# A nanobody against a DUF6950 domain-containing protein

The target was a DUF6950 domain-containing protein from Phyllobacteriaceae.

Target sequence: MIVEEFIAAEAAKPFAWARDDCTMMCDRWVRLCRGVSPVTAGLILYHDRETAFALLPRLPQLMNRGMRRAGVETTSEPLAGDVGLVVFGDRIGPALHAGAHWITRHEDGFMAAPLKNFWKAWAI

Starting nanobody, numbered sequentially along the chain: QVQLVESGGGLVQAGGSLRLSCTASGRTGSILAIAWFRQAPGKERDRVSAITIKRGTTWYHDSVKGRFTISRDNAKNTVYLQMNSLKPEDTAVYYCAALGFDESELRLTFNYWGQGTQVTVSS

Co-folded model of the target and the binder:
């Protein structure tokens, strides 16, 4: 599956915490491409908005742990289909490299950021 | 620059069927997905079903799963919603909307909307 088609299919669905949010979208993509789950490997556990918010300050460390345990290598030159921790305003969160932009899923919609805005990325 | 036109609405008895059509024209190459929304009087607009243009990946709201089927005919730039086993609760104005990337807002959003078609299900 091409990452653009994956993003279109994700955007066709309404947002839902712990199912159709930024973290779970990225996890589904890594599972599709690599057969591994950074969420499972990193023990990233939440089930609603409240527990998701409680997790957010730790999410970069947990994602890094999950990717490392899943055997997914970092990259300093991300390409389409890669996953990143990307800056959106004053926050950092999981996103997919869609070729021209990083794309993330938020409660208020799908947002894009310039390609230079990543803090860390993984080659998928 | 994309126009969407719905058709196929009408009055039908409970248990009946209707097929809605959404035909796109203009710069249709930018459309990533088509979704059907519905709005009953006094209620918020709800997403009912969606389909991606390239691969035909579908999504259904739980309230319509097993009764409604979305499909596409890319040669005709048309998306269909087959509505079976209709209930009075399905009465609403149905809208199709197109998902695209908005470069100026840096967002994926439903940028283009049809005028709506009325579906009325009598008991």
């Amino acid at each position: 599956m091409i990452v653009e088609e994956f993003i279109a299919a994700e955007a066709a669905k309404p947002f839902a915490w712990a199912r159709d949010d930024c973290t779970m979208m990225c996890d589904r993509w890594v599972r599709l491409c690599r057969g591994v789950s950074p969420v499972t490997a990193g023990l990233i556990l939440y089930h609603d908005r409240e527990t998701a918010f409680a997790l957010l300050p730790r999410l970069p460390q947990l994602m890094n742990r999950g990717m490392r345990r899943a055997g997914v290598e970092t990259t300093s030159e991300p390409l389409a289909g890669d996953v990143g921790l990307v800056v959106f305003g004053d926050r950092i969160g999981p996103a997919l490299h869609a070729g021209a932009h990083w794309i993330t899923r938020h409660e208020d919609g799908f947002m894009a950021a310039p390609l230079k805005n990543f803090w860390k990325a993984w080659a998928i | 620059q994309v126009q969407l036109v719905e058709s196929g609405g009408g009055l039908v008895q409970a248990g009946g069927s209707l097929r809605l059509s959404c035909t796109a024209s203009g710069r249709t190459g930018s459309i990533l997905a088509i979704a059907w929304f519905r709005q009953a009087p006094g209620k918020e607009r709800d997403r009912v079903s969606a389909i991606t243009i390239k691969r035909g990946t579908t999504w259904y709201h739980d309230s319509v799963k097993g009764r409604f089927t979305i499909s596409r005919d890319n040669a005709k730039n048309t998306v269909y919603l087959q509505m079976n086993s209709l209930k009075p609760e399905d009465t609403a104005v149905y809208y199709c909307a197109a998902l695209g990337f908005d470069e100026s807002e840096l967002r994926l959003t439903f940028n283009y909307w049809g005028q709506g078609t009325q579906v009325t299900v009598s008991s």

Every structure and binding outcome here came from prediction, and none was measured.

## The CDR loops along the helix and strands

The first mutant was L32F/L108F. In CDR1, L32 only grazed A8 of the target's helix. In CDR3, L108 rested on the target's strand residue F110 and formed a backbone hydrogen bond with it. The variant was predicted to bind far less avidly than the starting nanobody, which remained the working design. No reliable complex emerged, so neither edit could be singled out.

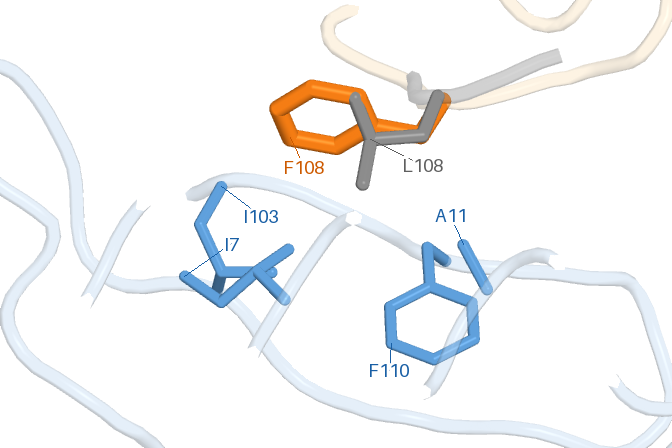
L108F near target I7, A11, I103 and F110, with the old side chain gray, the new one orange and target residues blue. The close-ups each come from a single predicted structure, whose polar contacts are dashed; the text counts only contacts that most of the models share.

The binder was next altered by K54S/E103L. Its K54, in CDR2, brushed the target's E5, and its E103, in CDR3, brushed the target's H101. Its predicted grip was greatly loosened. The binder could not be placed with confidence, and such light original contacts did not explain why.

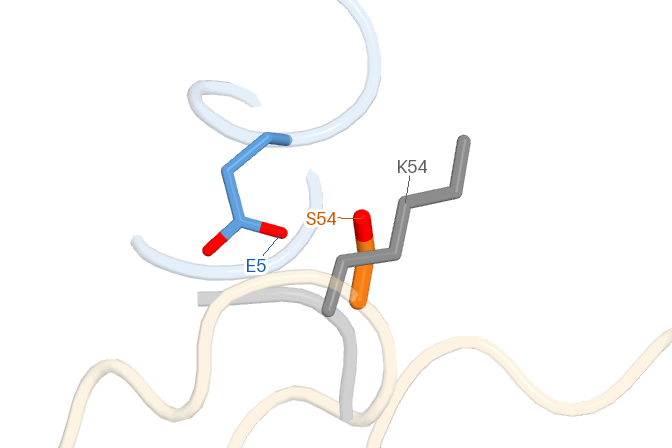
K54S beside target E5.

F101M/L106V changed two CDR3 residues. F101 lay against the target's H101 and A112, while L106 leaned on that same histidine and bonded to A112 backbone to backbone. The edits lowered predicted affinity. The pose was again uncertain, although trimming both hydrophobic side chains might have left this patch poorly covered.

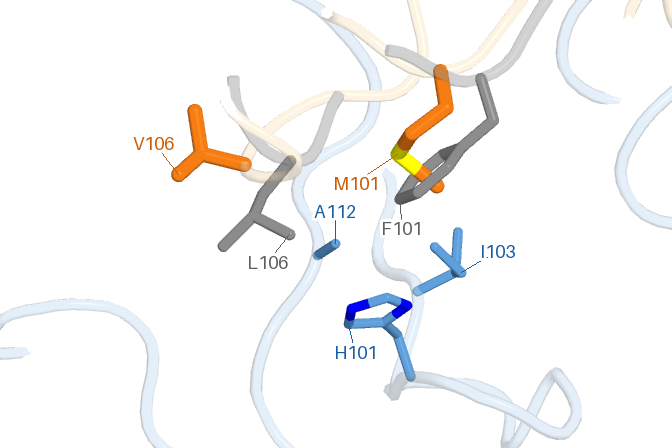
F101M and L106V near target H101, I103 and A112.

F101W/L106V revisited the same two residues over the target's H101 and A112. This mutant was expected to keep about the affinity of the working design, and it was not adopted. W101 settled on the target's I103, V106 only skimmed its former partners, and the binder's L108 gained contact with target A11. Because the previous mutant also carried L106V, the comparison favored tryptophan over methionine at 101, perhaps for its broad aromatic face.

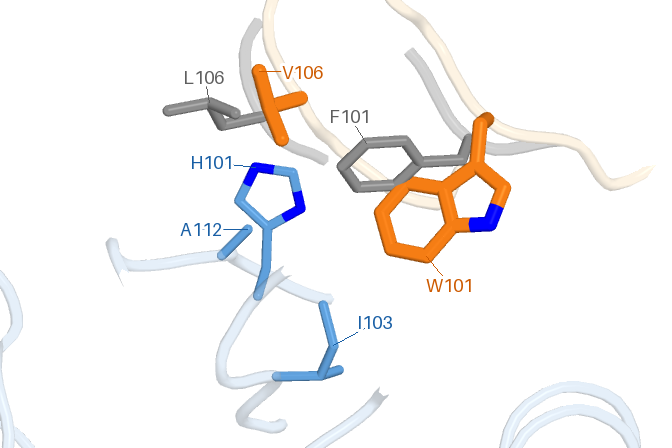
F101W and L106V near target H101, I103 and A112.

F101I/R107T replaced the ring over the target's H101 and A112, along with a CDR3 arginine that lay on target M111. Predicted binding after these edits was much weaker. No dependable pose was found. Both new residues were shorter and branched near the backbone, so they may have lacked the necessary reach.

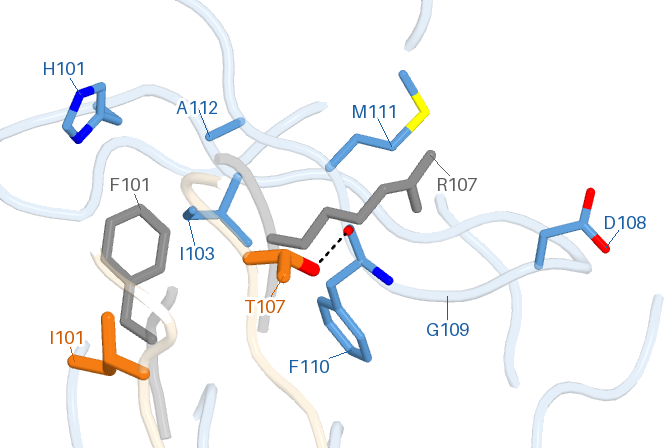
F101I and R107T near target H101, M111 and A112.

## The flanks of the interface

In I34V/T57I, the CDR1 residue I34 had no lasting target contact, while T57 in CDR2 sat on the target's A9. The variant was predicted to bind more avidly and became the working design. V34 remained clear of the target, I57 kept the contact with A9, and the binder's R55 now reached target M1. Isoleucine plausibly suited alanine's methyl group better than polar threonine had, though an indirect effect of V34 was possible.

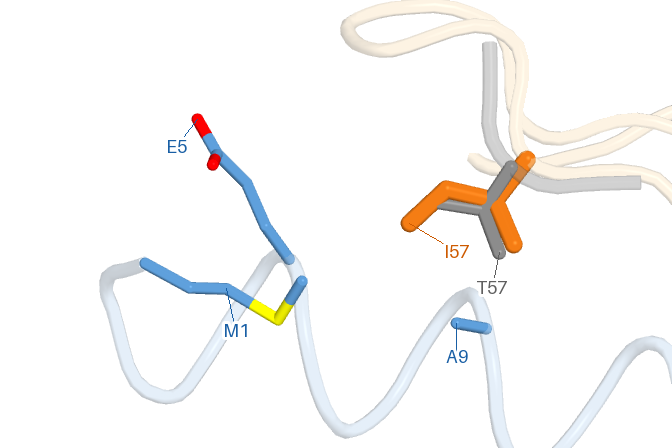
T57I near target M1, E5 and A9.

The binder was then altered by G100T/E105R, at two CDR3 positions with no persistent target contact. Its modelled grip tightened, and both edits were kept. Neither new residue engaged the target steadily, and the binder's R107 even lost a hydrogen bond to the backbone of target D108. The contacts did not account for the gain. Replacing glycine may have stiffened the loop, or the charge reversal may have acted at a distance.

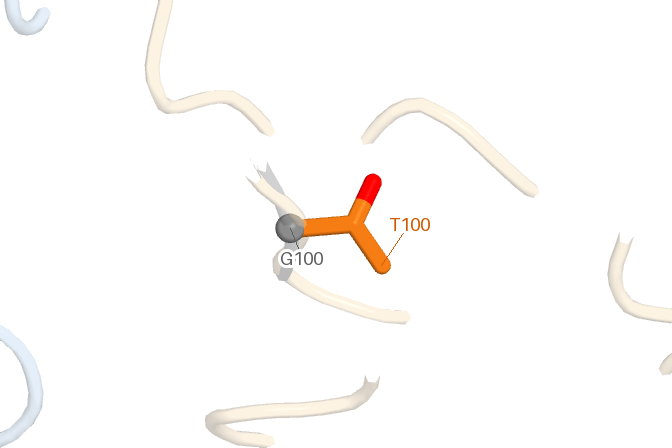
G100T, with no target residue close enough to be drawn.

L32Y/R107F exchanged the leucine grazing the target's A8 and the arginine lying on its M111. The pair raised predicted affinity and joined the working design. Y32 still only grazed A8, but F107 spread across the target from D108 to M111. The binder's T109 gained a hydrogen bond to the D108 backbone, while framework R47 came near the like-charged target R105. A flat ring covering the target's side-chain-free G109 offered the likeliest explanation, although the edits were not separated.

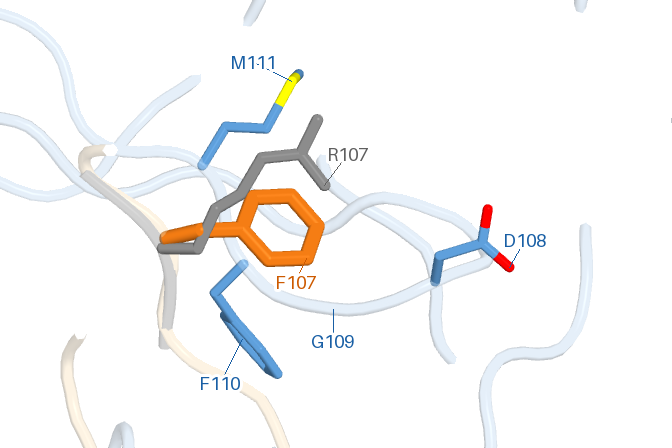
R107F against target D108, G109, F110 and M111.

## Around the target's F110 and E5

L99F/L108F enlarged two CDR3 leucines, L99 on the target's A11 and L108 on its F110. The mutant was expected to lose a great deal of affinity and was set aside. F99 touched both of those target residues, F108 kept the backbone bond and added target I103, and the binder's F107 reached target H106. The extra contacts did not help, perhaps because the rings crowded the space between helix and strand.

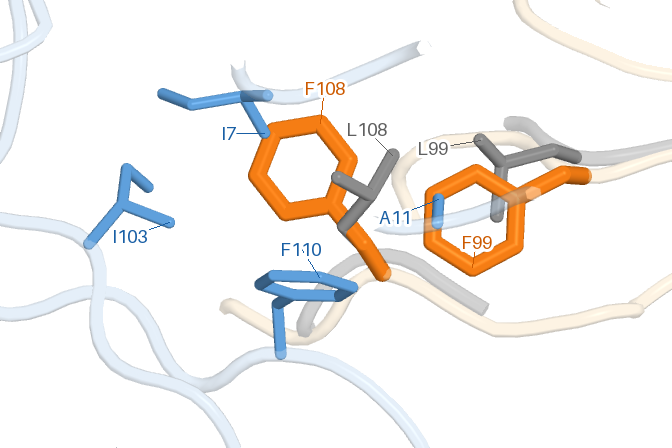
L99F and L108F near target I7, A11, I103 and F110.

R55Y/F110L removed a CDR2 arginine that formed a salt bridge with the target's E5, and the binder's own F110, which brushed target A11. Predicted binding afterwards was much weaker. Y55 lay against target E4 and E5 and hydrogen-bonded to E4, while L110 made no steady contact. The binder's Y32 moved onto target A8 and A11, but T52 lost target A9 and L99 lost A11. Either a bulky ring at 55 or lost support within CDR3 could have shifted the binder along the helix.

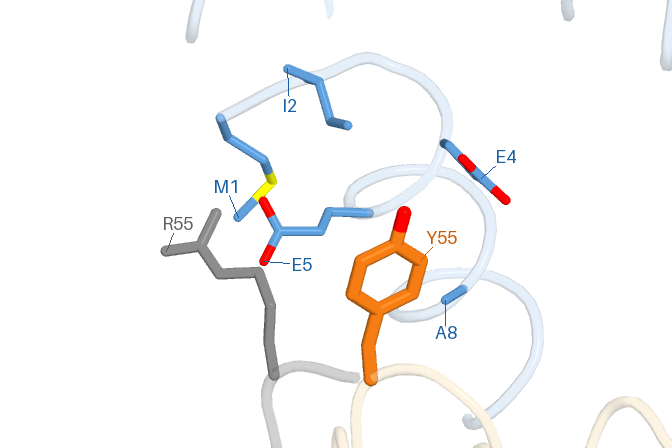
R55Y near target M1, E4, E5 and A8.

K54R/L108Y changed the lysine brushing the target's E5 and the leucine on its F110. The variant was predicted to bind far less avidly than the working design. R54 found no steady partner. Y108 kept the backbone bond and reached target I103, but the binder's T52, L99 and L106 lost their hold on target A9, A11 and H101, respectively. As with phenylalanine, a ring at 108 may have pushed its neighbors out of position.

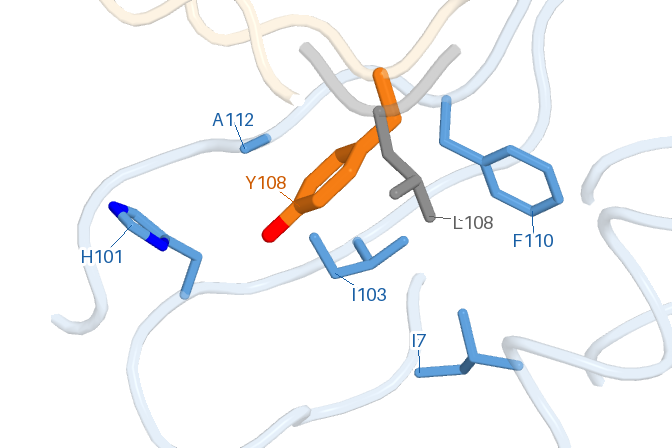
L108Y near target I7, I103, F110 and A112.

The binder was next altered by R55A/T109G. R55 supplied the salt bridge to target E5, and T109, in CDR3, the hydrogen bond to the target's D108 backbone. Its predicted grip tightened, and this mutant became the working design. A55 only skimmed E5, G109 made no lasting contact, and F107 slipped off target F110 and M111. These losses did not explain the gain, although glycine may have relaxed the loop. The salt bridge appeared dispensable, so its removal alone was unlikely to explain the result with R55Y/F110L.

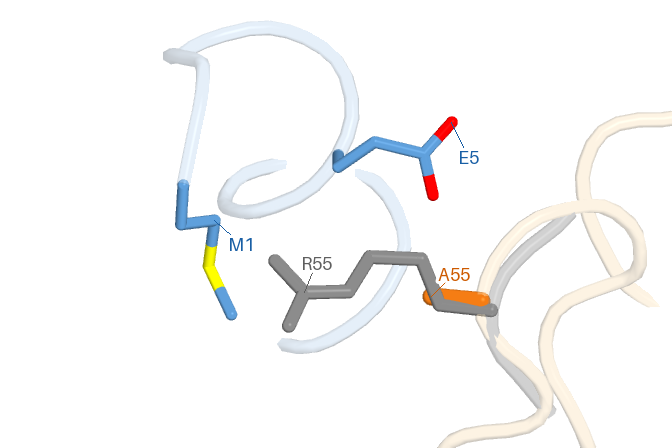
R55A near target M1 and E5.

I57T/L108V restored threonine over the target's A9 and shortened the leucine on its F110. The edits lowered predicted affinity. Both positions kept their partners, the backbone bond survived, and R47 was no longer close to the target's R105. The smaller side chains probably buried less nonpolar surface, in keeping with the earlier gain that included T57I.

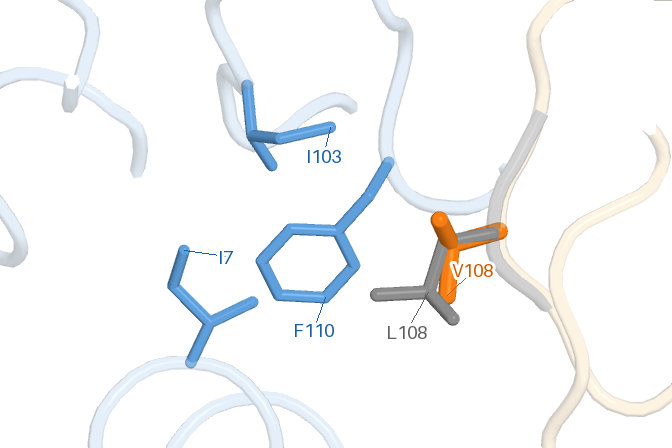
L108V near target I7, I103 and F110.

K54R/L108I was a conservative pair. K54 by now lay against the target's E5, and L108 still rested on its F110. The mutant was expected to lose affinity, and it was not kept. R54 formed a salt bridge with E5, and I108 added target I103 while keeping the backbone bond, but the binder's Y32 lost a contact with target E4. Even an isomer of leucine might have fitted less well, although R54 could also have been responsible.

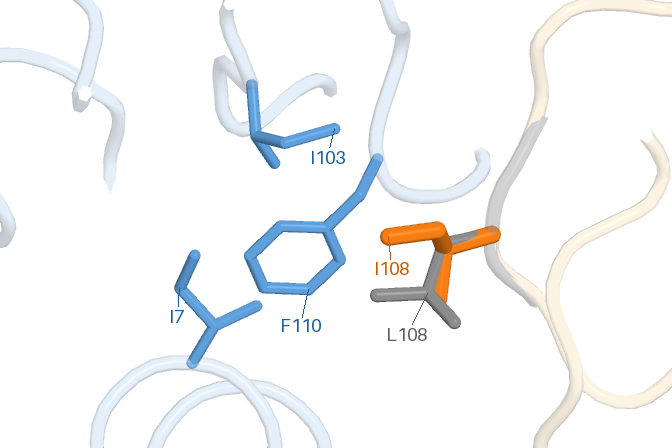
L108I near target I7, I103 and F110.

## The hydrophobic contacts of CDR3 and CDR1

F101M/F107I removed two rings from CDR3, one on the target's H101 and A112 and the other on its D108 and G109. Predicted binding after these edits was much weaker. M101 held only A112, and I107 merely grazed target F110. The binder's L106 lost target H101, and a new hydrogen bond from its E103 to that histidine did not compensate. Flat aromatic faces seemed to cover this surface better than aliphatic chains.

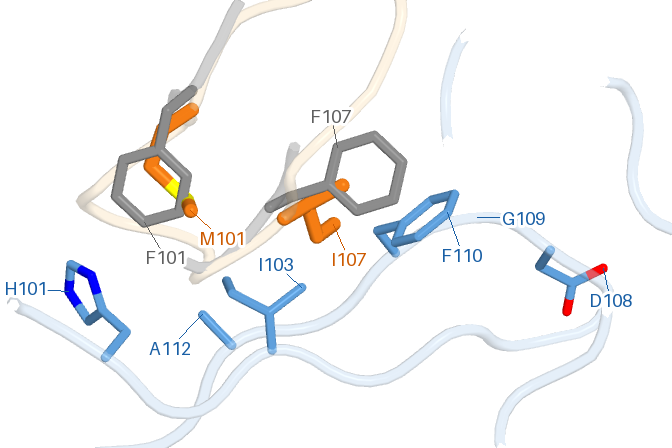
F101M and F107I near target H101, D108, G109, F110 and A112.

Y32W/F107I changed the tyrosine on the target's E4 and the ring over its D108 and G109. The variant was predicted to bind less avidly than the working design. W32 spread over target E4, I7 and A8, while I107 again only brushed target F110. The shared edit pointed to the lost ring at 107 as a likely cost. The drop was smaller than in the previous mutant, either because F101 remained or because W32 helped.

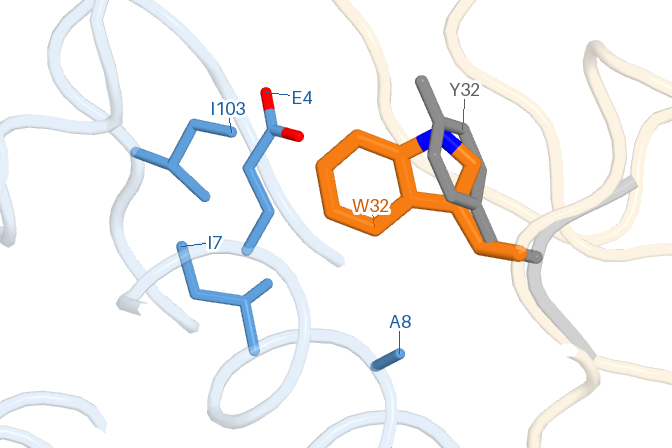
Y32W near target E4, I7 and A8.

The binder was also altered by K54R/L99D, at the lysine on the target's E5 and the leucine on its A11. Its modelled grip was greatly loosened. The binder took a different pose, in which D99 formed salt bridges with target R65 and R69 and R54 had no steady partner. A charge facing nonpolar A11 would be costly to bury, which probably disfavored the original pose.

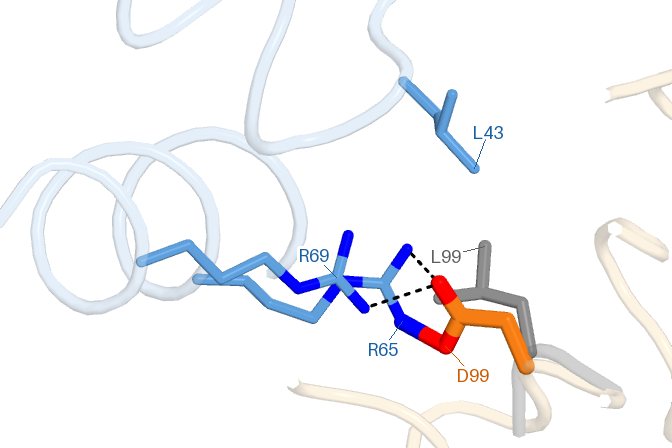
L99D near target L43, R65 and R69, with the old binder laid onto the new pose.

## What the target wants from a binder

The best design carried L32Y, I34V, R55A, T57I, G100T, E105R, R107F and T109G. It had a confidently modelled interface and was predicted to bind far more strongly than the starting nanobody.

Final sequence: QVQLVESGGGLVQAGGSLRLSCTASGRTGSIYAVAWFRQAPGKERDRVSAITIKAGITWYHDSVKGRFTISRDNAKNTVYLQMNSLKPEDTAVYYCAALTFDESRLFLGFNYWGQGTQVTVSS

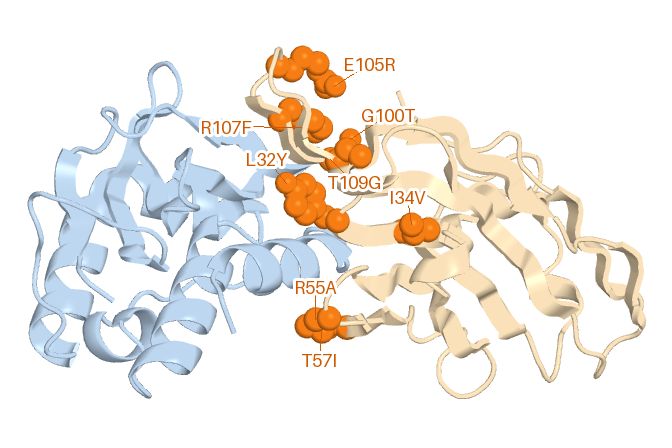
The final complex, with the target pale blue, the binder pale orange and side chains that differ from the start as orange spheres.

The predictions favored a binder that gripped both a strand and a helix, although edits came in pairs and each preference remained an inference. Along the strand, the binder's L106 and L108 formed backbone hydrogen bonds with target A112 and F110. Leucine was favored at 108, where every mutant carrying a replacement lost predicted affinity, most severely with rings. Aromatic side chains were favored at binder positions 101 and 107, over target H101 and A112 and over target D108 and G109, respectively.

Along the helix, the predictions favored nonpolar partners for the target's alanines, with I57 on A9 and L99 on A11. Binder Y32 and K54 lay against target E4 and E5, and a small residue sufficed at 55. The binder's R47, A50, T52 and W59 were never edited, but together they covered the end of the helix and the following loop, with R47 bonding to the target backbone from A11 to K13.

The predictions argued against charge or extra bulk at 99, bulk at 55, and aliphatic or small polar replacements for the rings at 101 and 107. Added contacts and salt bridges were no guarantee of higher predicted affinity, and edits that made no direct contact could still matter.